# Shaping a nanobody against an Apibacter DUF1508 protein

The target, a DUF1508 domain-containing protein from Apibacter (possibly a single domain of it): MIYPRNNKKFYFEIDKNEDNLFYFQLKDEEGNIYLERGAYTYKTNCKHGIKSVIRNSKNRERFIIKQASNKKWTCSLTAGNGRAIAFTPYFKTKFRIEKFVEDLPRKVHLAKFSDKTKRIPQWTINN

The starting binder, a 113-residue nanobody: DVQLQASGGGSVQAGGSLRLSCVASQNIIRFWAVGWYRQVPGSQRERVALIVDGIITYAGSVEGRFTISRDNAKNSIYLQMNNLKPEDSAVYYCRASRAHGYWGQGTQVTVSS

Structure prediction before any mutation:
Amino acid sequence: MIYPRNNKKFYFEIDKNEDNLFYFQLKDEEGNIYLERGAYTYKTNCKHGIKSVIRNSKNRERFIIKQASNKKWTCSLTAGNGRAIAFTPYFKTKFRIEKFVEDLPRKVHLAKFSDKTKRIPQWTINN
Amino acid sequence: DVQLQASGGGSVQAGGSLRLSCVASQNIIRFWAVGWYRQVPGSQRERVALIVDGIITYAGSVEGRFTISRDNAKNSIYLQMNNLKPEDSAVYYCRASRAHGYWGQGTQVTVSS
């Protein structure tokens, strides 16, 4: 039996970039990115960022859609104080970003956690 | 897809000043870290100045003499370099990063005695 694709798994992934700074991405199992935020010097701050996204994504008014200077559309998720805590990818049209954002709270709610840094020493950068 | 154009290099005498600029092809507010690195031939690039989430750090050799800043409206990153020394001579590269990092093409700074 083939399971429907709408049973996708979503997860917040913590990783380190080339500058040895922590970041998170909300991803599906195909690697598509839905939300991201970085950089953090400490993993604990990155984990707090994920918790803030989970909390604030329940409030639709915290998703701020705007057109960027490159004429593409993007969305920021904000905390109660108005600070951006995560960002979506860019989209060519307002309609596409609106449809993308409409389903984000469900994806956030379903997401599990993945920490890709657990087996890498703190001072090692893999190229 | 992401392009960084660095400019403002040149030749100055020791004690002089230069201001480097870097213009990004995308909104720099989306980058988690922006900064300047420098490299002399035969050596690895070294970090000069970095802004991470509003927190600025400098290499010890330039602290007090160099000032990094950013202007999100102009998609630009700046490095004001004062009291330049011959050991500051290098190719200077701007960098912007999120999950992946991007480099500018570099601009030569030459400081003569």

Residues are numbered sequentially along each chain, not by an antibody scheme. All structures and binding outcomes here were computed, and none was measured.

The site consisted mostly of strands and loops. The binder's CDR1 lay against target Tyr23, Glu36 to Ala39, Ser69, Thr74, Phe87 and Tyr90. CDR2 met target Leu21, Arg37 and Ala39, while CDR3 reached target Asn17, Glu18, Asp19 and Tyr23. Every change was made to the binder, building on the best design so far.

## Design 1

Methionine went in place of Arg30, asparagine in place of Arg95 and lysine in place of Arg98. Arg30 had hydrogen-bonded to target Thr74, Thr88 and Tyr90, Arg95 had paired with target Glu18 and Asp19, and Arg98's backbone had bonded to target Asn17.

The set appeared highly detrimental to predicted binding and was dropped. No reliable pose emerged. Lost charge pairing and hydrogen bonds may both have contributed.

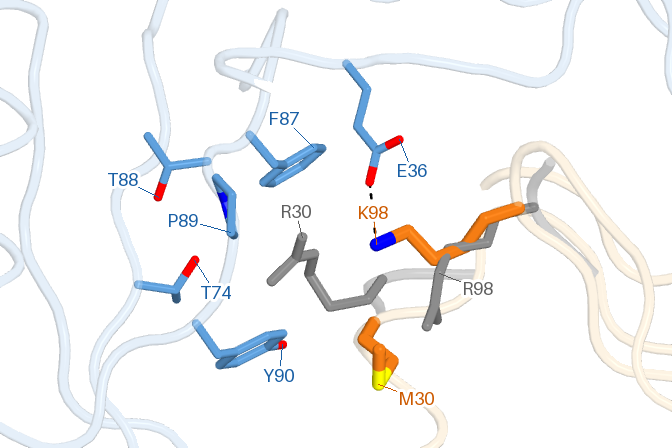
Methionine in place of Arg30 and lysine in place of Arg98, with old side chains gray, new ones orange and target residues, including Glu36, Phe87 and Tyr90, blue. Each close-up shows one of several predicted models, with close polar atoms joined by dashes; only those that persist from model to model count as bonds in the text.

## Design 2

This design had leucine in place of Ile29, phenylalanine in place of Trp32 and alanine in place of Val52. Ile29 had made no lasting contact, Trp32 had covered target Tyr23 and Glu36 to Ala39, and Val52 had touched target Leu21 and Ala39.

Predicted binding versus the starting design was stronger, and all three changes were kept. Leu29 stayed uninvolved, Phe32 only grazed target Gly38, and Ala52 met target Tyr40. The pose shifted, bringing binder Phe31 onto target Ala84 and Phe87, and binder Leu50 onto target Leu21. Smaller side chains may have allowed this reseating.

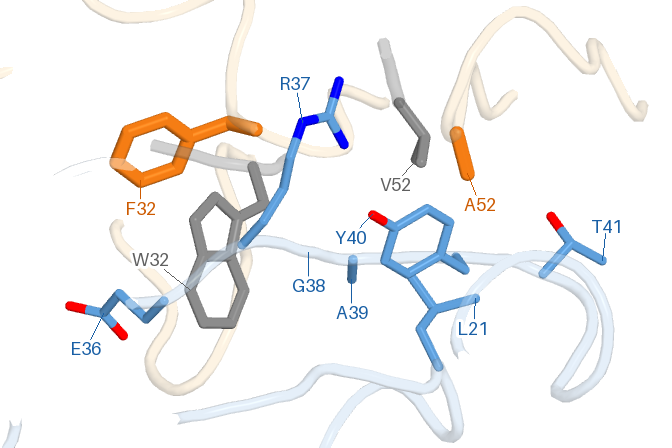
Phenylalanine in place of Trp32 and alanine in place of Val52, with target Leu21 and Glu36 to Thr41.

## Design 3

Methionine went in place of Phe31, which had rested on target Ala84 and Phe87.

Relative to design 2, this probably bound better in the prediction, and it was carried forward. Met31 still touched target Phe87, while binder Gln26 reached target Asn70 and binder Arg98 gained a salt bridge to target Glu36. A flexible chain may have let the loops settle where a rigid ring had not.

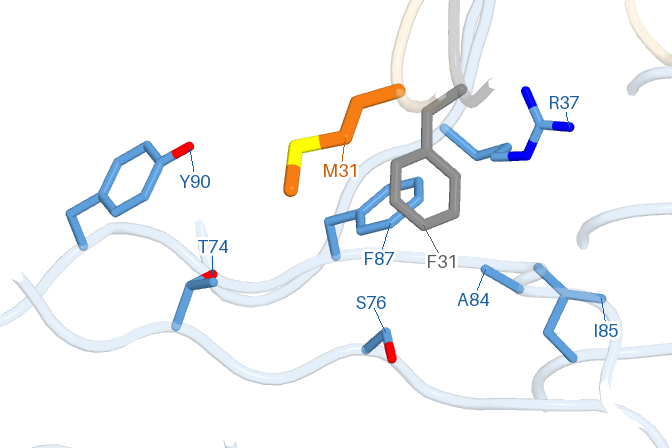
Methionine in place of Phe31, with target Thr74, Ala84, Phe87 and Tyr90.

## Design 4

Asparagine went in place of Asp53, which had formed salt bridges with target Arg37 and Arg83 and leaned on target Tyr40.

The change appeared very harmful to predicted binding and was discarded. Asn53 still touched target Tyr40 and hydrogen-bonded to Arg37, but the salt bridges vanished and the pose moved. Asparagine is nearly aspartate's shape but neutral, so the negative charge was probably what mattered.

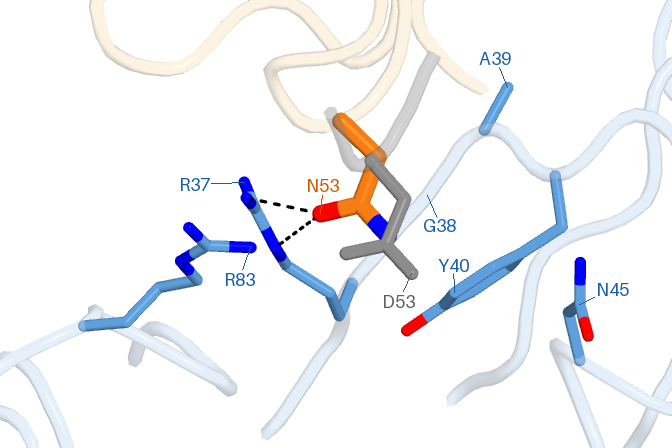
Asparagine in place of Asp53, with target Arg37, Tyr40 and Arg83.

## Design 5

Valine went in place of Ala33, glutamine in place of Leu50 and glutamine in place of Arg95. The old residues had met, respectively, target Ala39, Leu21 and the acidic pair Glu18 and Asp19.

Against design 3, predicted binding was much weaker, so none was kept. In a shifted pose, Val33 added contact with target Leu21, Gln50 lost it, and Gln95 only hydrogen-bonded to target Asp19. Giving up both nonpolar packing and charge pairing plausibly outweighed the gain.

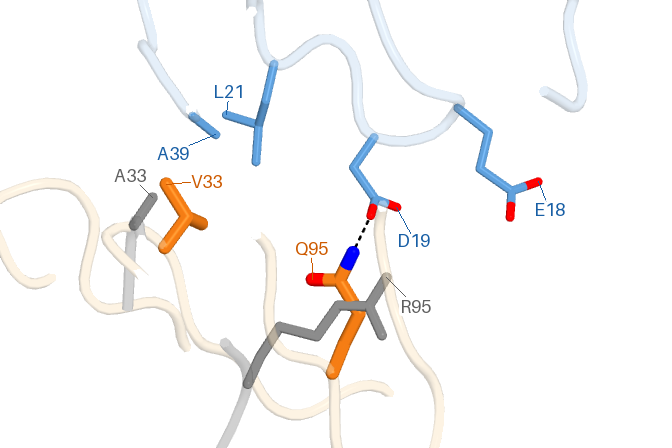
Valine in place of Ala33 and glutamine in place of Arg95, with target Glu18, Asp19, Leu21 and Ala39.

## Design 6

Here phenylalanine stood in place of Leu50, tyrosine in place of Asp53 and asparagine in place of Gly101. Leu50 had touched target Leu21, Asp53 had paired with target Arg37 and Arg83, and Gly101 had skimmed target Glu18.

Relative to design 3, the variant was predicted to bind far worse and was set aside. It could not be placed with confidence. Losing Asp53's charge may have sufficed, as design 4 suggested, though added bulk could also have interfered.

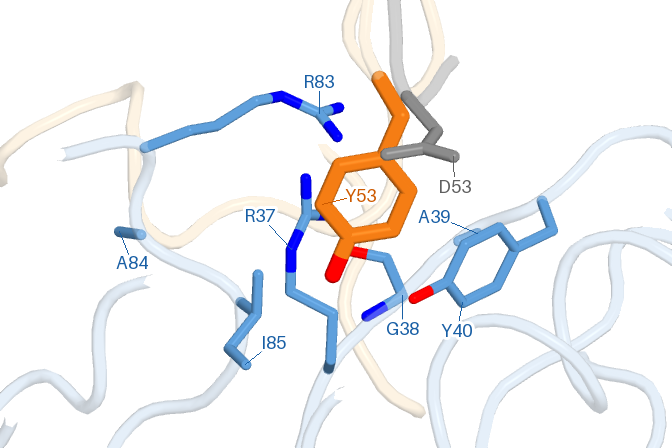
Tyrosine in place of Asp53, laid onto the earlier design's pose, with target Arg37, Tyr40 and Arg83.

## Design 7

Proline went in place of Arg30, lysine in place of Met31 and glutamine in place of Ser97. Arg30 had sat near the like-charged target Lys66, Met31 had touched target Phe87, and Ser97 had hydrogen-bonded to target Asn17 and Asp19.

The changes appeared roughly inconsequential for predicted binding, and design 3 remained the best design so far. Pro30 made only glancing contact. Lys31 retained target Phe87 and bonded to Tyr90, while Gln97 kept serine's partners and reached target Leu21 and Ala39. The replacements may have done much the same jobs, or gains and losses may have cancelled.

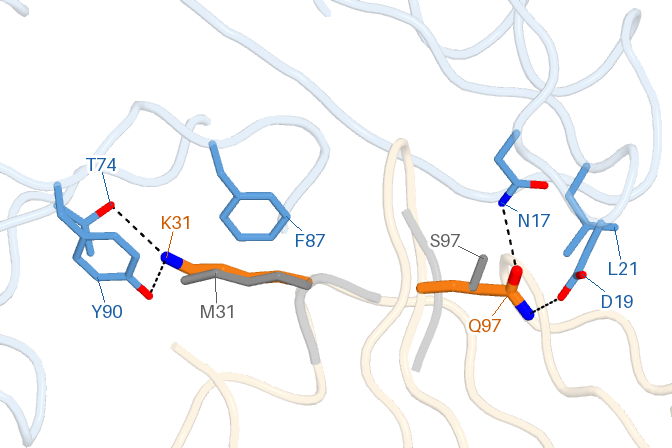
Glutamine in place of Ser97 and lysine in place of Met31, with target Asn17, Asp19, Phe87 and Tyr90.

## Design 8

This design had proline in place of Ala33, threonine in place of Arg98 and valine in place of Ala99. The alanines had touched target Ala39 and Tyr23, respectively, and Arg98 had paired with target Glu36.

Predicted binding versus design 3 was far weaker, and the changes were dropped. No dependable pose was found. Threonine cannot form a salt bridge, and proline or valine may have fitted poorly where alanine had sat.

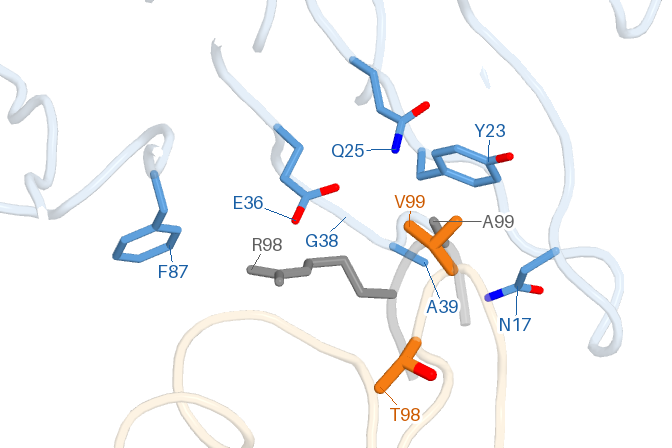
Valine in place of Ala99 and threonine in place of Arg98, with target Tyr23, Glu36 and Gly38.

## Design 9

Tyrosine went in place of Asn27, phenylalanine in place of Ile28 and methionine in place of Leu50. Asn27's backbone had bonded to target Ser69, Ile28 had brushed target Tyr90, and Leu50 had touched target Leu21.

Relative to design 3, the set was predicted to bind better, and it became the best design so far. Tyr27 lay against target Tyr90, as did binder Met31. Phe28 covered target Lys66, Ala68 and Thr74, with its backbone bonded to Tyr90, and Met50 retained target Leu21. The rings probably buried an underused surface, though the changes were not separated here.

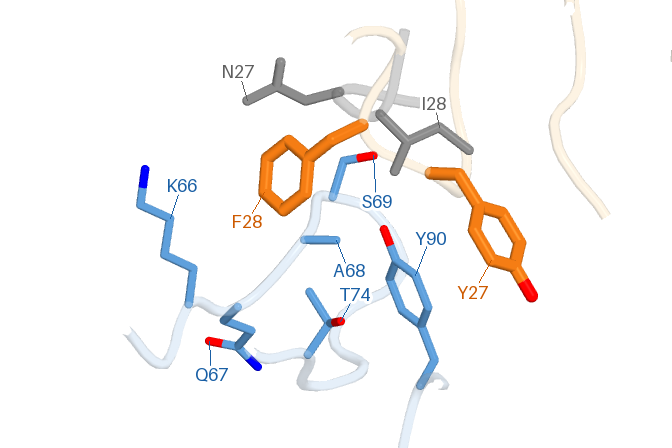
Phenylalanine in place of Ile28 and tyrosine in place of Asn27, with target Lys66, Ala68, Thr74 and Tyr90.

## Design 10

Isoleucine went in place of Tyr27, which had lain against target Tyr90.

This appeared detrimental to predicted binding and was not kept. Ile27 scarcely reached target Tyr90, and binder Phe28 and Met31 lost their hold on it too. The broad ring seems to have steadied its neighbors in a way that a shorter nonpolar chain could not.

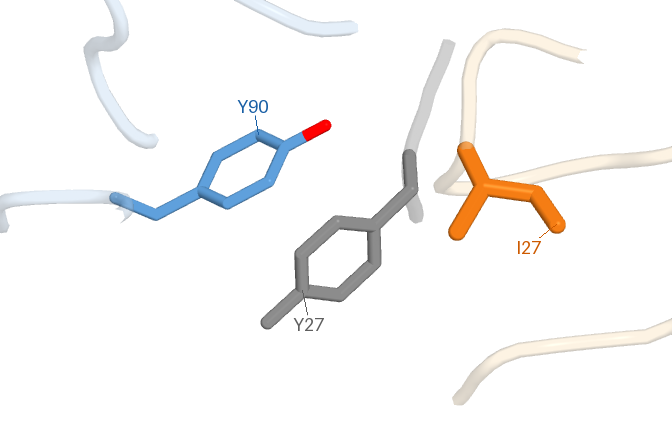
Isoleucine in place of Tyr27, with target Tyr90.

## Design 11

Isoleucine went in place of Phe28, valine in place of Phe32 and lysine in place of Arg98. Phe28 had covered target Lys66, Ala68 and Thr74, Phe32 had grazed target Gly38 and Ala39, and Arg98 had paired with target Glu36.

Against design 9, predicted binding was much weaker, and all were discarded. Val32 sat more closely on target Arg37 to Ala39 and Lys98 kept the salt bridge, but Ile28 made no persistent contact. That made the missing ring at 28 the likeliest, though unproven, cause.

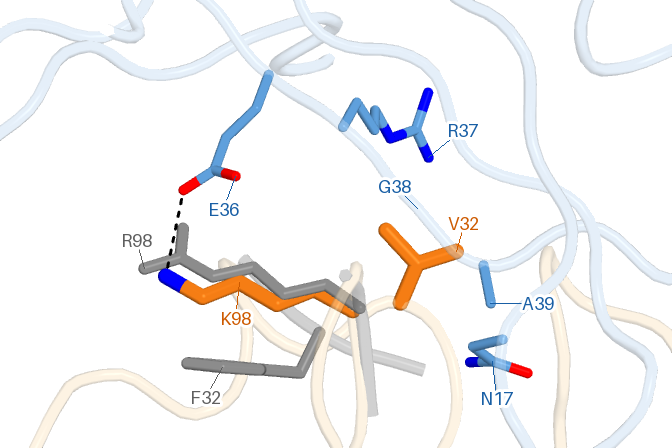
Lysine in place of Arg98 and valine in place of Phe32, with target Asn17 and Glu36 to Ala39.

## Design 12

This design had leucine in place of Ile55, valine in place of Ala99 and valine in place of Gly101. The old residues had touched target Tyr42, Tyr23 and, faintly, Glu18, in that order.

Relative to design 9, it probably bound far worse in the model and was dropped. Leu55 moved to target Thr41, and the valines met target Tyr23 and Glu18. These local contacts hardly explained the drop, although binder Phe28 also slipped off target Ala68 and Thr74.

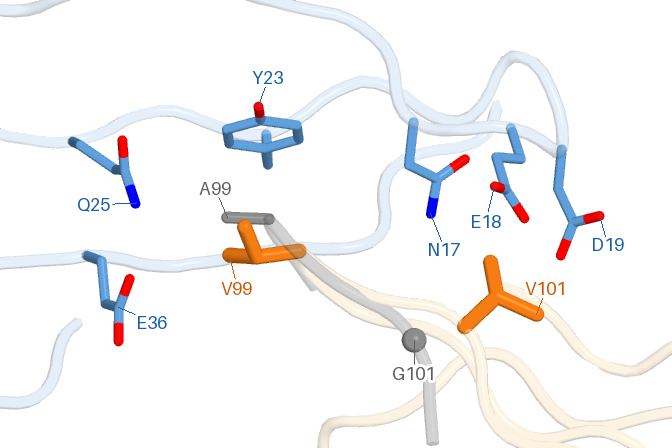
Valine in place of both Ala99 and Gly101, with target Glu18, Asp19 and Tyr23.

## Design 13

Leucine went in place of Phe28, phenylalanine in place of Asp53 and alanine in place of Arg95. Phe28 had covered the patch around target Ala68, Asp53 had paired with target Arg37 and Arg83, and Arg95 with target Glu18 and Asp19.

The combination appeared severely detrimental to predicted binding and was not adopted. The pose was unresolved, plausibly because all three CDRs lost an anchor at once.

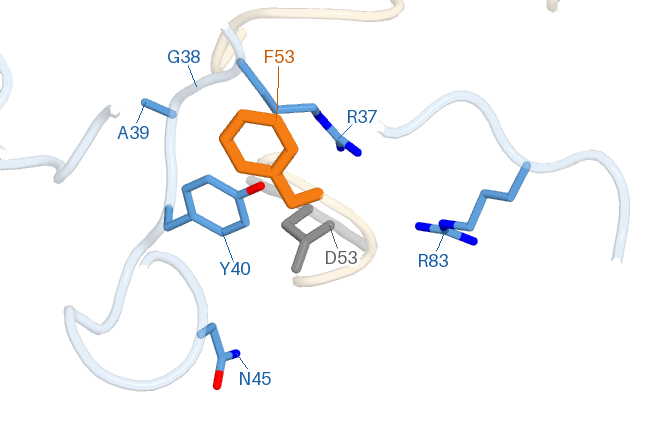
Phenylalanine in place of Asp53, laid onto the earlier design's pose, with target Arg37, Tyr40 and Arg83.

## Design 14

Leucine again went in place of Phe28, with lysine in place of Ser97 and isoleucine in place of Arg98. Phe28 had spanned target Lys66, Ala68 and Thr74, Ser97 had bonded to target Asn17 and Asp19, and Arg98 had paired with target Glu36.

Predicted binding versus design 9 was far weaker, so none was kept. No convincing pose emerged. Losing the ring, the serine hydroxyl or the arginine's charge could each have contributed.

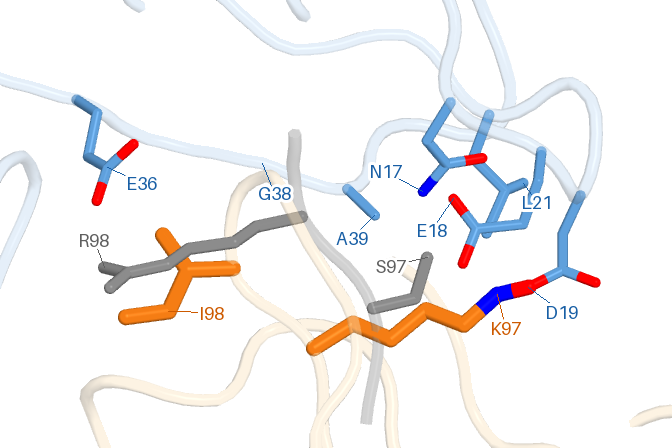
Isoleucine in place of Arg98 and lysine in place of Ser97, with target Asn17, Asp19 and Glu36.

## Design 15

Phenylalanine went in place of Met31, which by now touched target Thr74, Phe87 and Tyr90.

Relative to design 9, this was predicted to bind far worse and was dropped. Phe31 kept target Phe87 but turned to Ala84, leaving Thr74 and Tyr90. As design 3 had suggested, a flexible chain seemed to suit this spot better than a ring.

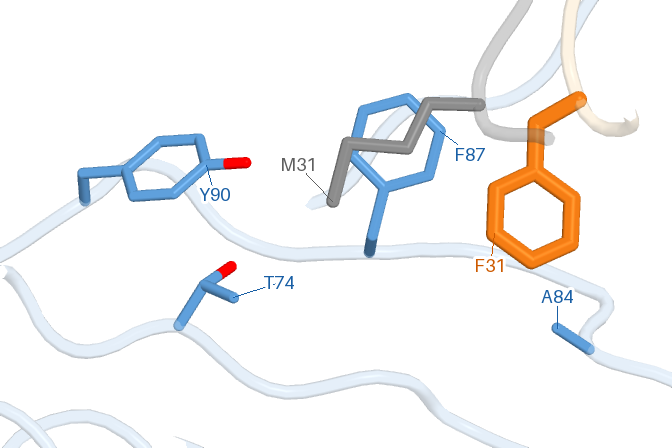
Phenylalanine in place of Met31, with target Thr74, Ala84, Phe87 and Tyr90.

## Design 16

Asparagine went in place of Tyr27, valine in place of Phe28 and phenylalanine in place of Met31. Together, the old residues had covered target Lys66, Ala68, Thr74, Phe87 and Tyr90.

The set appeared detrimental to predicted binding and was discarded. Asn27 and Val28 merely brushed target Ser69 and Tyr90, and Phe31 touched only target Phe87, so lost packing was the likely cause. The contacts did not explain why the drop was smaller than with Phe31 alone.

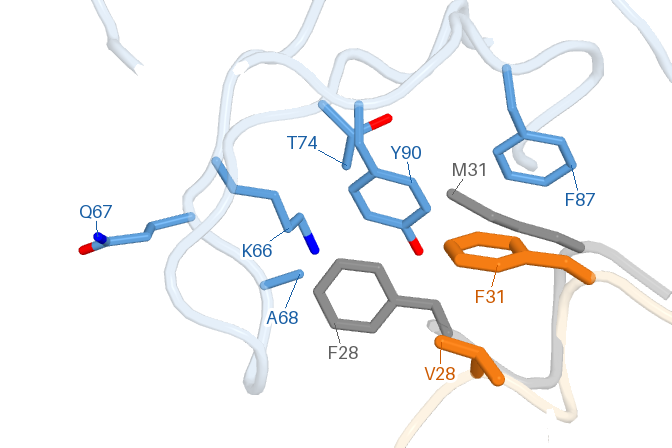
Phenylalanine in place of Met31 and valine in place of Phe28, with target Lys66, Ala68, Phe87 and Tyr90.

## Design 17

Tyrosine went in place of Met31, whose partners had been target Thr74, Phe87 and Tyr90.

Against design 9, predicted binding was weaker, and the change was not kept. Like phenylalanine, Tyr31 settled on target Ala84 and Phe87. Binder Tyr27 lost target Tyr90 and binder Phe28 lost target Ala68, suggesting that the ring unsettled the rest of CDR1.

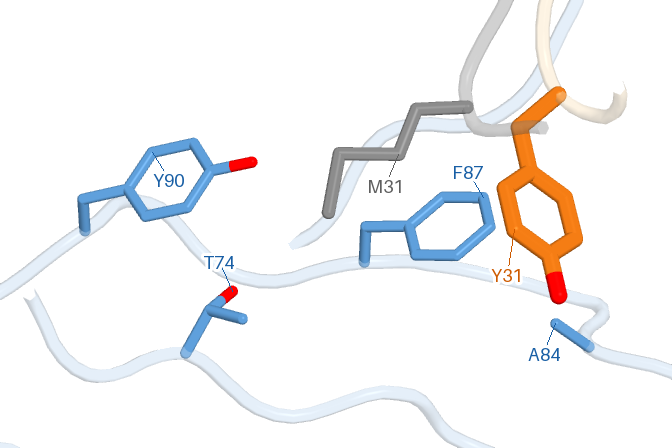
Tyrosine in place of Met31, with target Thr74, Ala84, Phe87 and Tyr90.

## The best design overall

Design 9 finished best, with a confidently modelled interface and far better predicted binding than the start. Its new residues were Tyr27, Phe28, Leu29, Met31, Phe32, Met50 and Ala52.

Its sequence: DVQLQASGGGSVQAGGSLRLSCVASQYFLRMFAVGWYRQVPGSQRERVAMIADGIITYAGSVEGRFTISRDNAKNSIYLQMNNLKPEDSAVYYCRASRAHGYWGQGTQVTVSS

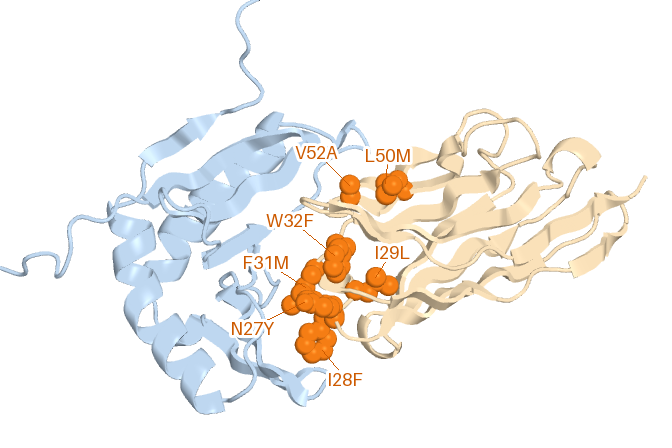
The whole final complex, with the target pale blue, the binder pale orange and side chains that differ from the start as orange spheres.

## What this target wants from a binder

In CDR1, the predictions favor an aromatic ring at 27 against target Tyr90, another at 28 over target Lys66, Ala68 and Thr74, and flexible methionine at 31 beside target Phe87. In CDR2, they favor aspartate at 53 facing target Arg37 and Arg83. Single changes support the choices at 27, 31 and 53.

The other preferences rest on grouped changes and are less certain. They include positive charge at 95, for target Glu18 and Asp19, and at 98, for target Glu36. A hydrogen-bonding side chain suits 97, leucine or methionine at 50 suits target Leu21, and small residues suit 33, 52, 99 and 101.

The predictions argue for avoiding a ring at 31, smaller side chains at 27 and 28, and neutral replacements at 95, 98 and especially 53.